The surface covered by this antibody Fv consists of a strand of the target, the loop that follows it, a neighbouring helix and a second loop nearby. It offers exposed backbone, hydrophobic side chains and a few positive charges. The target is a thioredoxin-like fold domain-containing protein from an Anaerolineaceae bacterium, and the sequence may be one domain of it.

Target sequence: MDTLTVYIADDCWSCAETQRILEDVVPQFPNLLLNLVNTAEQPLPENVFAVPTYLLNGKIISLGNPTREALEKRLASIAAK

Starting design: VH: QVQLKQSGAELMKPGASVKISCKATGYTFTDHIMEWVKQRPGHGLEWIGEIDPANGKTNYNEKFKGKATLTADTSSNTAYMQLSSLTSEDSAVYYCARGDELNVFGKEVYIWDFWGQGTSVTVSS VL: DIQLTQSPASLSASVGETVTITCRASGNIDNLLAWYQQKQGKSPQLLVYNAKILEDGVPSRFSGSGSGTQYSLKINSLQPEDFGNYYCQHLDSLVTTFGGGTKLELK

In silico complex, binder last:
């Protein structure tokens, strides 16, 4: 099962758009596990230095919000997995 | 897990041609550019060129035009590099590498995130 | 085309030391620069991309810096596994080029 992890924070003005992007895109991929993590609840891991940050199976794919189209394309491309 | 598995070592005679394979597993082969690199002892890394497996479009370092020919077979998820008219200058380790694009705050940043294990080509004198 | 000049070409250091390797571009490359480590008999491994961002799994003792035409890779508190060759790479939409490499040897 593929996992999309997205780090957000309470003082992150871009993160409202993050939630809208995820609401628009994630339902298109029923085998995808979404792990939405607020930094107030968990500290950022060593390799994450900004919010929002998107990781696919532990690998950073976007620092800051991607476009909906770019995220959709990237999630569709993991079909070989 | 992404893997690039290259074909085995080759011992070749001058004037021959050799074809090196790079088999991709763990990702959608047509979604990523495949890069090719030459490394001779003492000469570091030289970019040969790249191929887009989705459409077969290539882009070559001018130095390698006429020497290297890049192809891709989407039915076997394998990229190939053919080296023609071999000389001792072609004795090297050759690598394939996968390209990937990242979004970095609205900037598209291209990286090579996975490499094959290398293929040694030796051209006898 | 952009040319990359790495310095030094070789460097001897002891475990625990901090070392810096530099890469100079012949023109502005706008942080489109990566660093690789290559151990003997192995393929290169990506350490840093976009001049400053560490690839997943790379220890935090590695850091990249620079802008414009001047870039550096710093390795704090060297470990035995850090010895080997280091290459900078410029990537644009049409071509890529590598620096000449830096051999980091145990003193």
């Amino acid at each position: 099962m593929d996992t999309l992890t997205v780090y957000i924070a309470d003082d992150c003005w871009s993160c409202a758009e993050t939630q809208r992007i995820l609401e628009d895109v994630v339902p298109q991929f029923p085998n995808l596990l979404l792990n939405l993590v607020n930094t107030a609840e968990q500290p950022l891991p060593e390799n994450v230095f900004a919010v929002p940050t998107y990781l696919l199976n532990g690998k950073i794919i976007s620092l800051g919000n991607p476009t909906r189209e770019a995220l959709e394309k990237r999630l569709a491309s993991i079909a070989a997995k | 897990q992404v893997q690039l598995k290259q074909s085995g070592a080759e011992l070749m005679k001058p004037g021959a041609s050799v074809k090196i394979s790079c088999k991709a597993t763990g990702y959608t082969f047509t979604d990523h550019i495949m890069e090719w690199v030459k490394q001779r002892p003492g000469h570091g890394l030289e970019w040969i060129g790249e191929i887009d497996p989705a459409n077969g479009k290539t882009n070559y370092n001018e130095k390698f035009k006429g020497k290297a020919t890049l192809t891709a077979d989407t039915s076997s998820n394998t990229a190939y590099m053919q080296l023609s008219s071999l000389t001792s200058e072609d004795s090297a380790v050759y690598y394939c590498a996968r390209g990937d694009e990242l979004n970095v705050f609205g900037k598209e940043v291209y990286i090579w995130d996975f490499w094959g294990q290398g293929t040694s080509v030796t051209v006898s004198s | 085309d952009i040319q990359l000049t790495q310095s030094p070409a070789s460097l001897s250091a002891s475990v625990g030391e901090t070392v810096t390797i530099t890469c100079r571009a012949s023109g502005n490359i706008d942080n489109l620069l990566a660093w690789y480590q290559q151990k003997q008999g192995k393929s290169p491994q990506l350490l840093v991309y976009n001049a400053k961002i560490l690839e997943d799994g790379v220890p935090s003792r590695f850091s990249g810096s620079g802008s414009g035409t001047q870039y550096s890779l710093k390795i704090n508190s060297l470990q035995p596994e850090d010895f080997g060759n280091y290459y900078c790479q410029h990537l644009d939409s049409l071509v890529t080029t590598f620096g000449g490499g830096t051999k980091l040897e145990l003193k």

All structures and binding outcomes here are computed predictions, and none comes from an experiment. Binder residues carry H: or L: for the heavy or light chain, and target residues have no prefix. Numbering is sequential along each chain and follows no antibody scheme.

At the start, CDR-H3 lies along the target strand, making backbone hydrogen bonds to I61 and L63, while H:D100 forms a salt bridge with R74 on the helix. In CDR-L2, L:I53 rests against F49 and L63. Each trial is compared with the baseline, the best design so far.

Trial 1 makes the CDR-H3 replacement H:G106Y, and predicted affinity is essentially unchanged. The glycine has no stable contact, whereas the tyrosine leans on N65 in the target loop. That added contact brings no clear benefit, so the glycine stays.

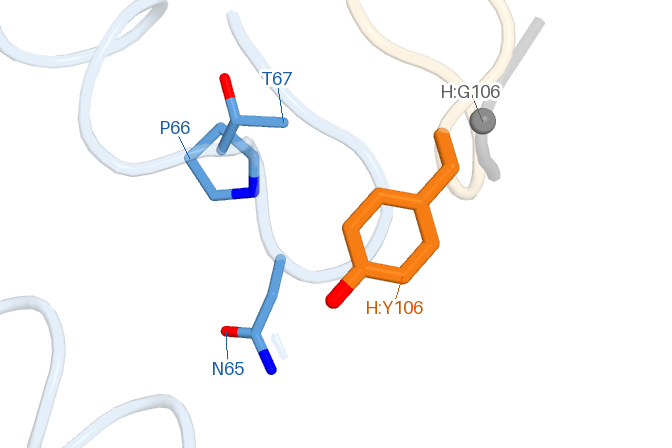
H:G106Y beside N65, P66 and T67, with the old side chain in gray, the new one in orange and target residues in blue. Dashes in these pictures mark polar contacts in a single prediction; only those that persist from model to model count as bonds in the text.

Trial 2 combines H:T28N/H:L102F/H:N103E, and predicted affinity falls sharply. In the baseline, H:T28 of CDR-H1 hydrogen-bonds to the S77 backbone, H:L102 touches I61, and H:N103 hydrogen-bonds to S62 and the N65 backbone. The variant cannot be placed reliably on the target. Extra bulk or charge beside the strand may be responsible, but no single replacement can be blamed, and all are dropped.

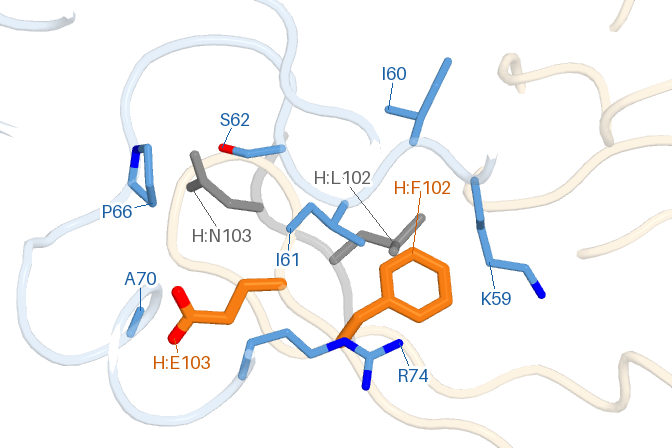
H:N103E and H:L102F with K59 to S62, P66, A70 and R74.

In trial 3, H:D100G is predicted to destabilize the complex severely. Glycine removes the carboxylate that pairs with R74, and no dependable binding arrangement emerges. The salt bridge probably helps anchor CDR-H3, although a more flexible loop could also contribute to the loss. The aspartate stays.

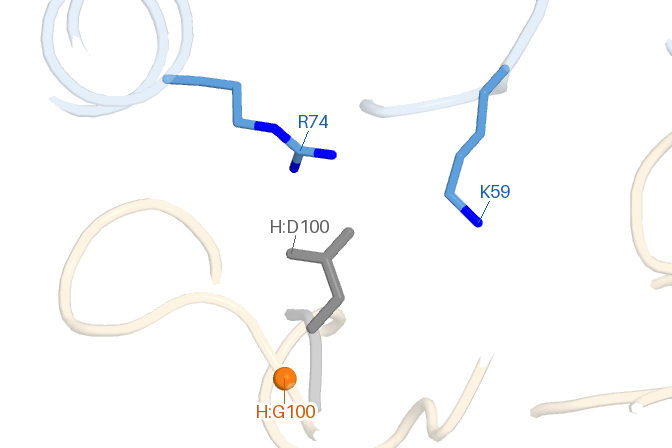
H:D100G near K59 and R74, with the variant laid onto the earlier design's pose.

Trial 4 tests the framework replacement L:Y49G, which is predicted to boost binding. The tyrosine only grazes I60, and the glycine makes no lasting contact. The gains appear elsewhere: H:D100 adds a salt bridge with K59, L:I53 reaches I60, and L:D56 meets G58. Removing the ring may let these residues settle against the target. L:Y49G joins the baseline.

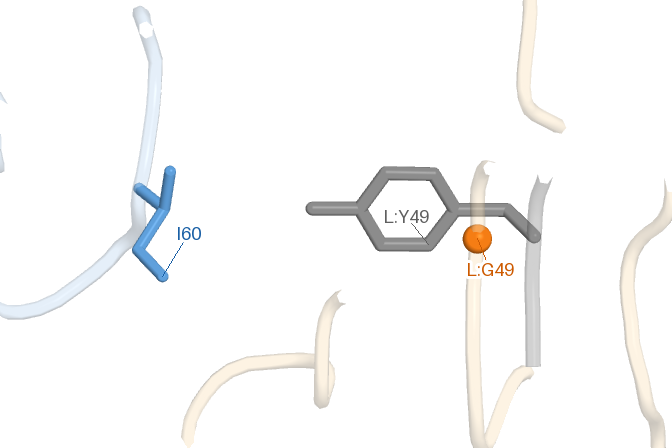
L:Y49G next to I60.

With H:N103M in trial 5, predicted affinity rises. The backbone bonds to I61 and L63 persist, while the asparagine's hydrogen bonds to S62 and N65 give way to methionine packing against S62 and A70. Reaching the helix with a flexible, nonpolar side chain seems to outweigh the losses, which include the salt bridge from L:E55 to K59. The methionine is carried forward.

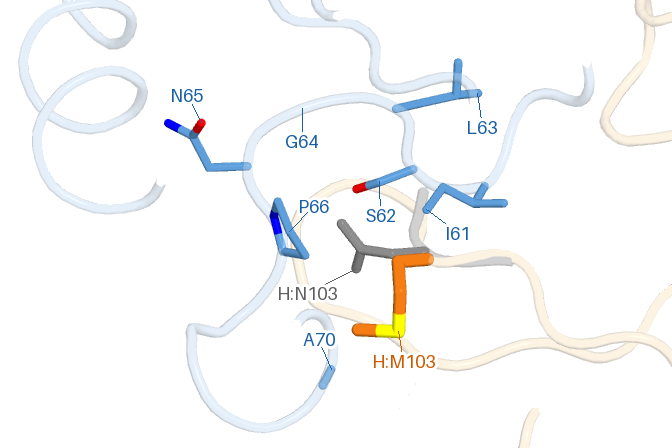
H:N103M with the stretch from I61 to P66, and A70.

Trial 6 applies H:G106Y to this baseline, and the predicted effect is neutral. Where glycine just brushes N65, tyrosine covers N65, P66 and T67, and H:M103 gains contact with P66. The contacts do not explain why this broader footprint fails to help. The baseline is unchanged.

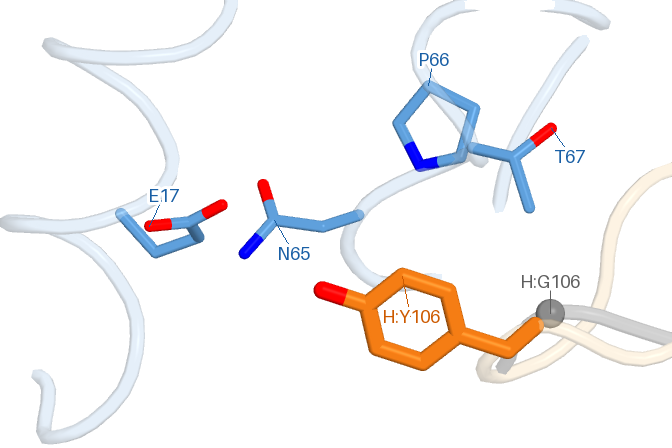
H:G106Y with E17, N65, P66 and T67.

Trial 7 introduces H:E101D/H:L102M/L:K52E, a set predicted to diminish binding greatly. Beforehand, the H:E101 backbone bonds to R74, H:L102 sits against I60 and I61, and L:K52 lies on F49. Afterwards there is no trustworthy placement to inspect. The effects of a shorter acid, a reshaped hydrophobic side chain and a reversed charge cannot be separated, and none is kept.

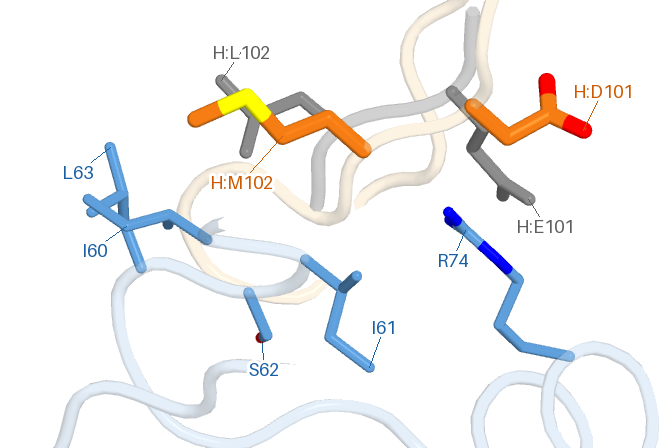
H:L102M and H:E101D with I60 to L63 and R74.

In trial 8, H:F105N is predicted to stabilize the complex. The phenylalanine's packing against L63 and G64 disappears, but the backbone bond to L63 survives, and neighbouring H:G106 gains a backbone bond to N65. The smaller, polar residue may let CDR-H3 follow the target loop more closely, so giving up a hydrophobic contact can pay. H:F105N enters the baseline.

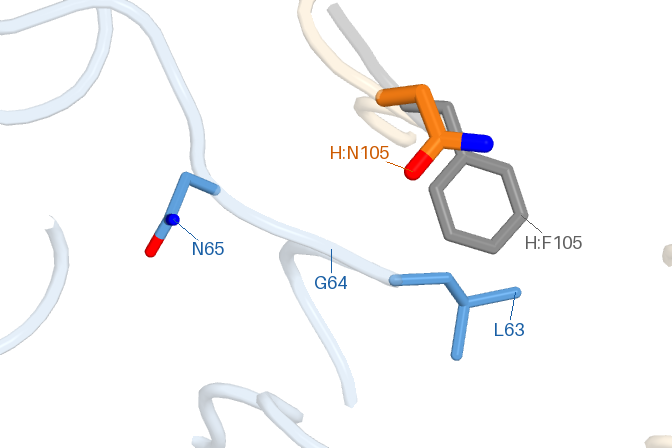
H:F105N beside L63, G64 and N65.

Trial 9 tries H:L102W, and the predicted effect is strongly negative. Leucine fits against I60 and I61. Tryptophan touches I60 and L63 and hydrogen-bonds to the I60 backbone, but loses I61. Despite further contacts gained by nearby residues, the large ring probably suits this stretch of strand less well. Leucine is retained.

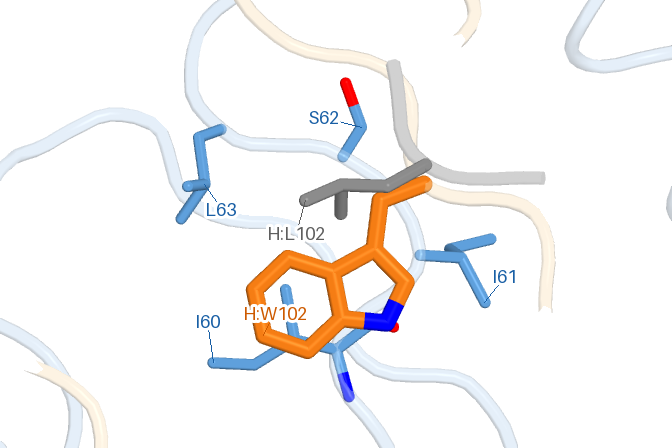
H:L102W along I60, I61, S62 and L63.

Trial 10 returns to H:G106Y, and predicted affinity rises. The tyrosine preserves the backbone bond to N65 and spreads over N65, P66 and T67, while the H:M103 backbone gains a bond to S62. The ring covers the same residues as in trial 6, and the two baselines differ only by H:F105N. Its packing plausibly becomes useful once the backbone beneath it is fastened to N65. The tyrosine is adopted.

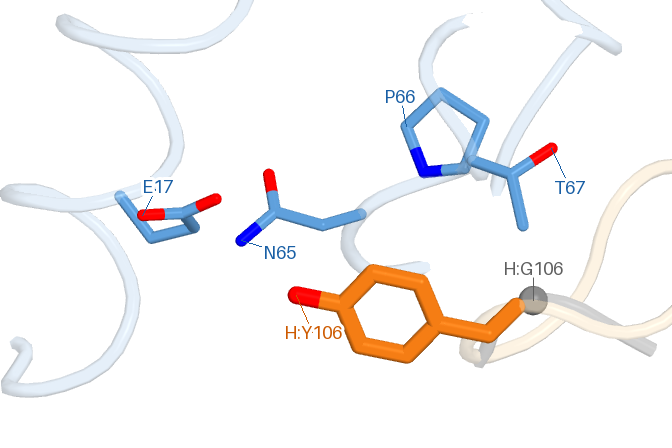
H:G106Y shown with N65, P66, T67 and E17.

Under H:L102I/H:V104F/L:K52N in trial 11, predicted affinity falls steeply. Position H:102 loses I60, position H:104 goes from skimming L63 to resting on it, and position L:52 lets go of F49. The binder also shifts, bringing L:Y36 against F49 and A50 and taking L:N50 off L63. The new contacts apparently do not make up for the disturbed fit, though the cause cannot be assigned to one replacement. The baseline stands.

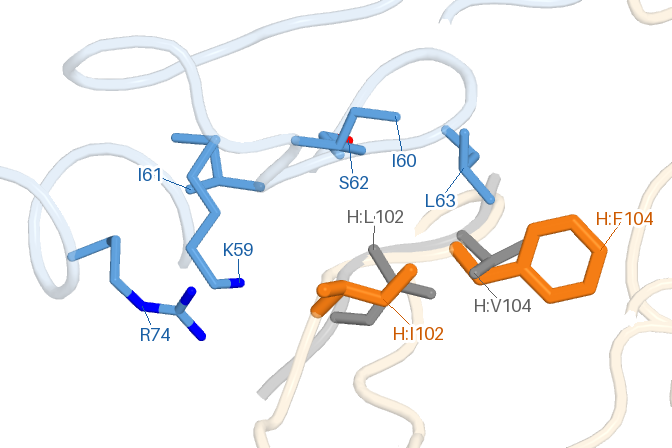
H:L102I and H:V104F with K59 to L63 and R74.

Trial 12, H:M103S, is predicted to destabilize the complex greatly. Besides its backbone bonds, the methionine by now contacts I61, S62, P66 and A70. The serine variant has no reliable placement, which suggests that this baseline depends on the longer side chain between strand and helix. Methionine remains.

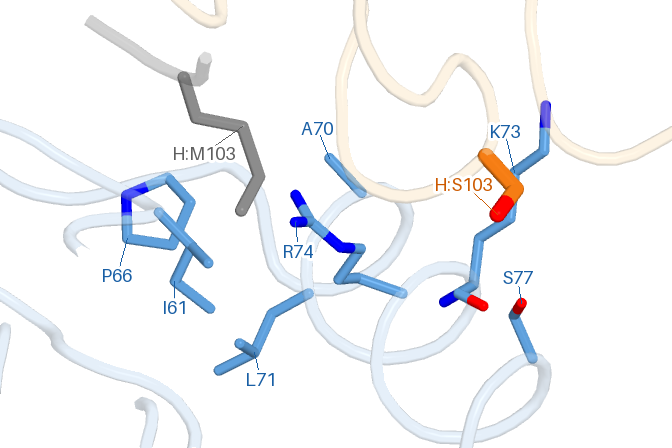
H:M103S with I61, P66, A70, L71 and R74, the variant laid onto the earlier design's pose.

Trial 13 restores the framework tyrosine through L:G49Y, with a strongly negative predicted effect. The glycine has no steady contact, and the ring scarcely reaches L63. Meanwhile H:L102 loses I60, and H:M103 loses its packing with I61 and its backbone bond to S62. In this setting the tyrosine seems to disturb how CDR-H3 sits, and it is not kept.

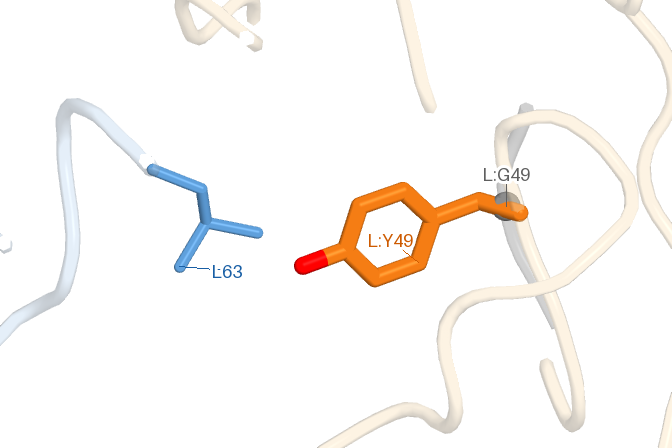
L:G49Y near L63, with the old binder laid onto the new pose.

Trial 14 combines H:H32Y/H:M103S/L:G49Y, and the set is predicted to boost binding. Position H:32, in CDR-H1, has no stable target contact before or after. H:S103 keeps the backbone bonds to I61 and L63 and packs against S62 and P66, but no longer against I61 or A70. L:Y49 lightly touches I60, and the L:L54 backbone gains a hydrogen bond to N47.

Two of these replacements are each very unfavourable alone, and the contacts do not explain the reversal. Serine and the framework tyrosine may accommodate each other, or H:Y32 may influence the loop indirectly. All three pass into the baseline together.

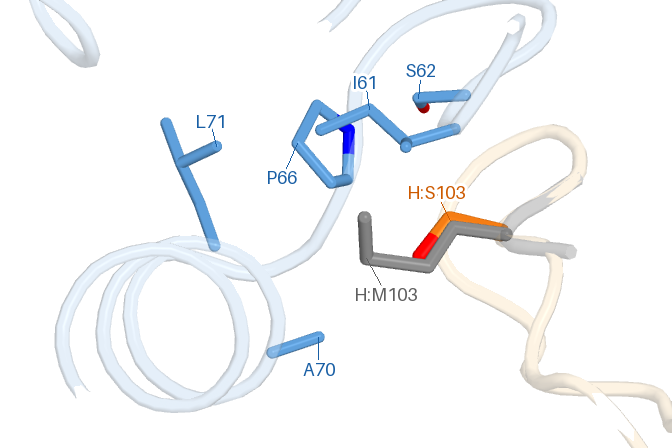
H:M103S with I61, S62, P66, A70 and L71.

In trial 15, H:L102F is predicted to diminish binding. Both side chains contact I60, I61 and L63, but with phenylalanine H:V104 leaves L63 and L:L54 loses its bond to N47. H:R98 is no longer close to the like-charged K59, yet that relief appears insufficient. As with tryptophan, aromatic bulk probably alters the fit along the strand, so leucine stays.

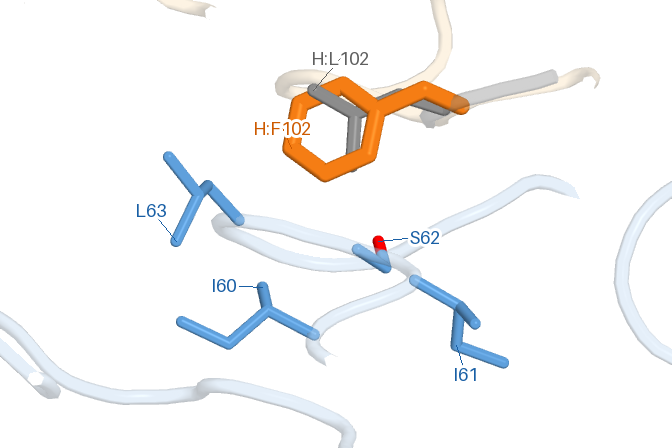
H:L102F beside I60, I61, S62 and L63.

Trial 16 makes H:S103G, and predicted affinity falls by a wide margin. The backbone bonds to I61 and L63 remain, but packing against S62 and P66 vanishes. H:D31 also loses its hydrogen bond to S77 and H:V104 loses L63, although H:Y32 now touches K59. Backbone pairing alone seems insufficient here, and even a small side chain may fill space and restrain the loop. Serine is retained.

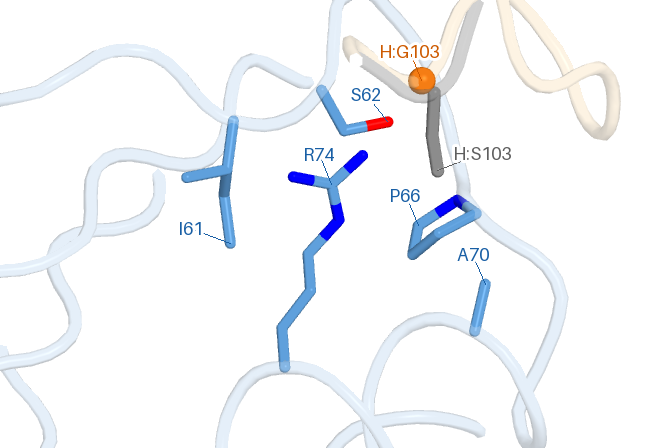
H:S103G with I61, S62, P66, A70 and R74.

The best design overall comes from trial 14, and its predicted affinity is far above that of the start. It carries H:H32Y/H:N103S/H:F105N/H:G106Y, with the light chain back at its original sequence, and its interface is modelled with confidence.

Final design: VH: QVQLKQSGAELMKPGASVKISCKATGYTFTDYIMEWVKQRPGHGLEWIGEIDPANGKTNYNEKFKGKATLTADTSSNTAYMQLSSLTSEDSAVYYCARGDELSVNYKEVYIWDFWGQGTSVTVSS VL: DIQLTQSPASLSASVGETVTITCRASGNIDNLLAWYQQKQGKSPQLLVYNAKILEDGVPSRFSGSGSGTQYSLKINSLQPEDFGNYYCQHLDSLVTTFGGGTKLELK

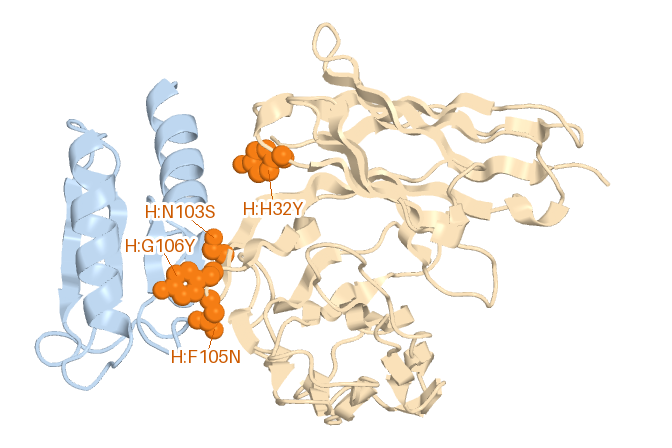
The whole final complex, with the target in pale blue, the binder in pale orange and side chains that differ from the start as orange spheres.

For this target, the predictions favour a CDR-H3 whose backbone pairs with I61, L63 and N65 through positions H:103, H:105 and H:106. They favour leucine at H:102 against I60, I61 and L63, asparagine over phenylalanine at H:105 and, with that asparagine present, tyrosine at H:106 across N65 to T67. The preferred side chain at H:103 depends on its surroundings: methionine does well alongside L:G49, and serine does well when H:Y32 and L:Y49 accompany it. Around this core, the best model sets acidic residues against the target's positive charges, H:D100 with K59 and R74 and H:D31 with K81, while L:K52 and L:I53 cover F49.

The predictions argue against glycine at H:100 or H:103, aromatic rings at H:102, and taking one replacement out of a favourable combination to use alone. They favour side chains that suit the backbone pairing along the strand and loop over those that merely add contacts.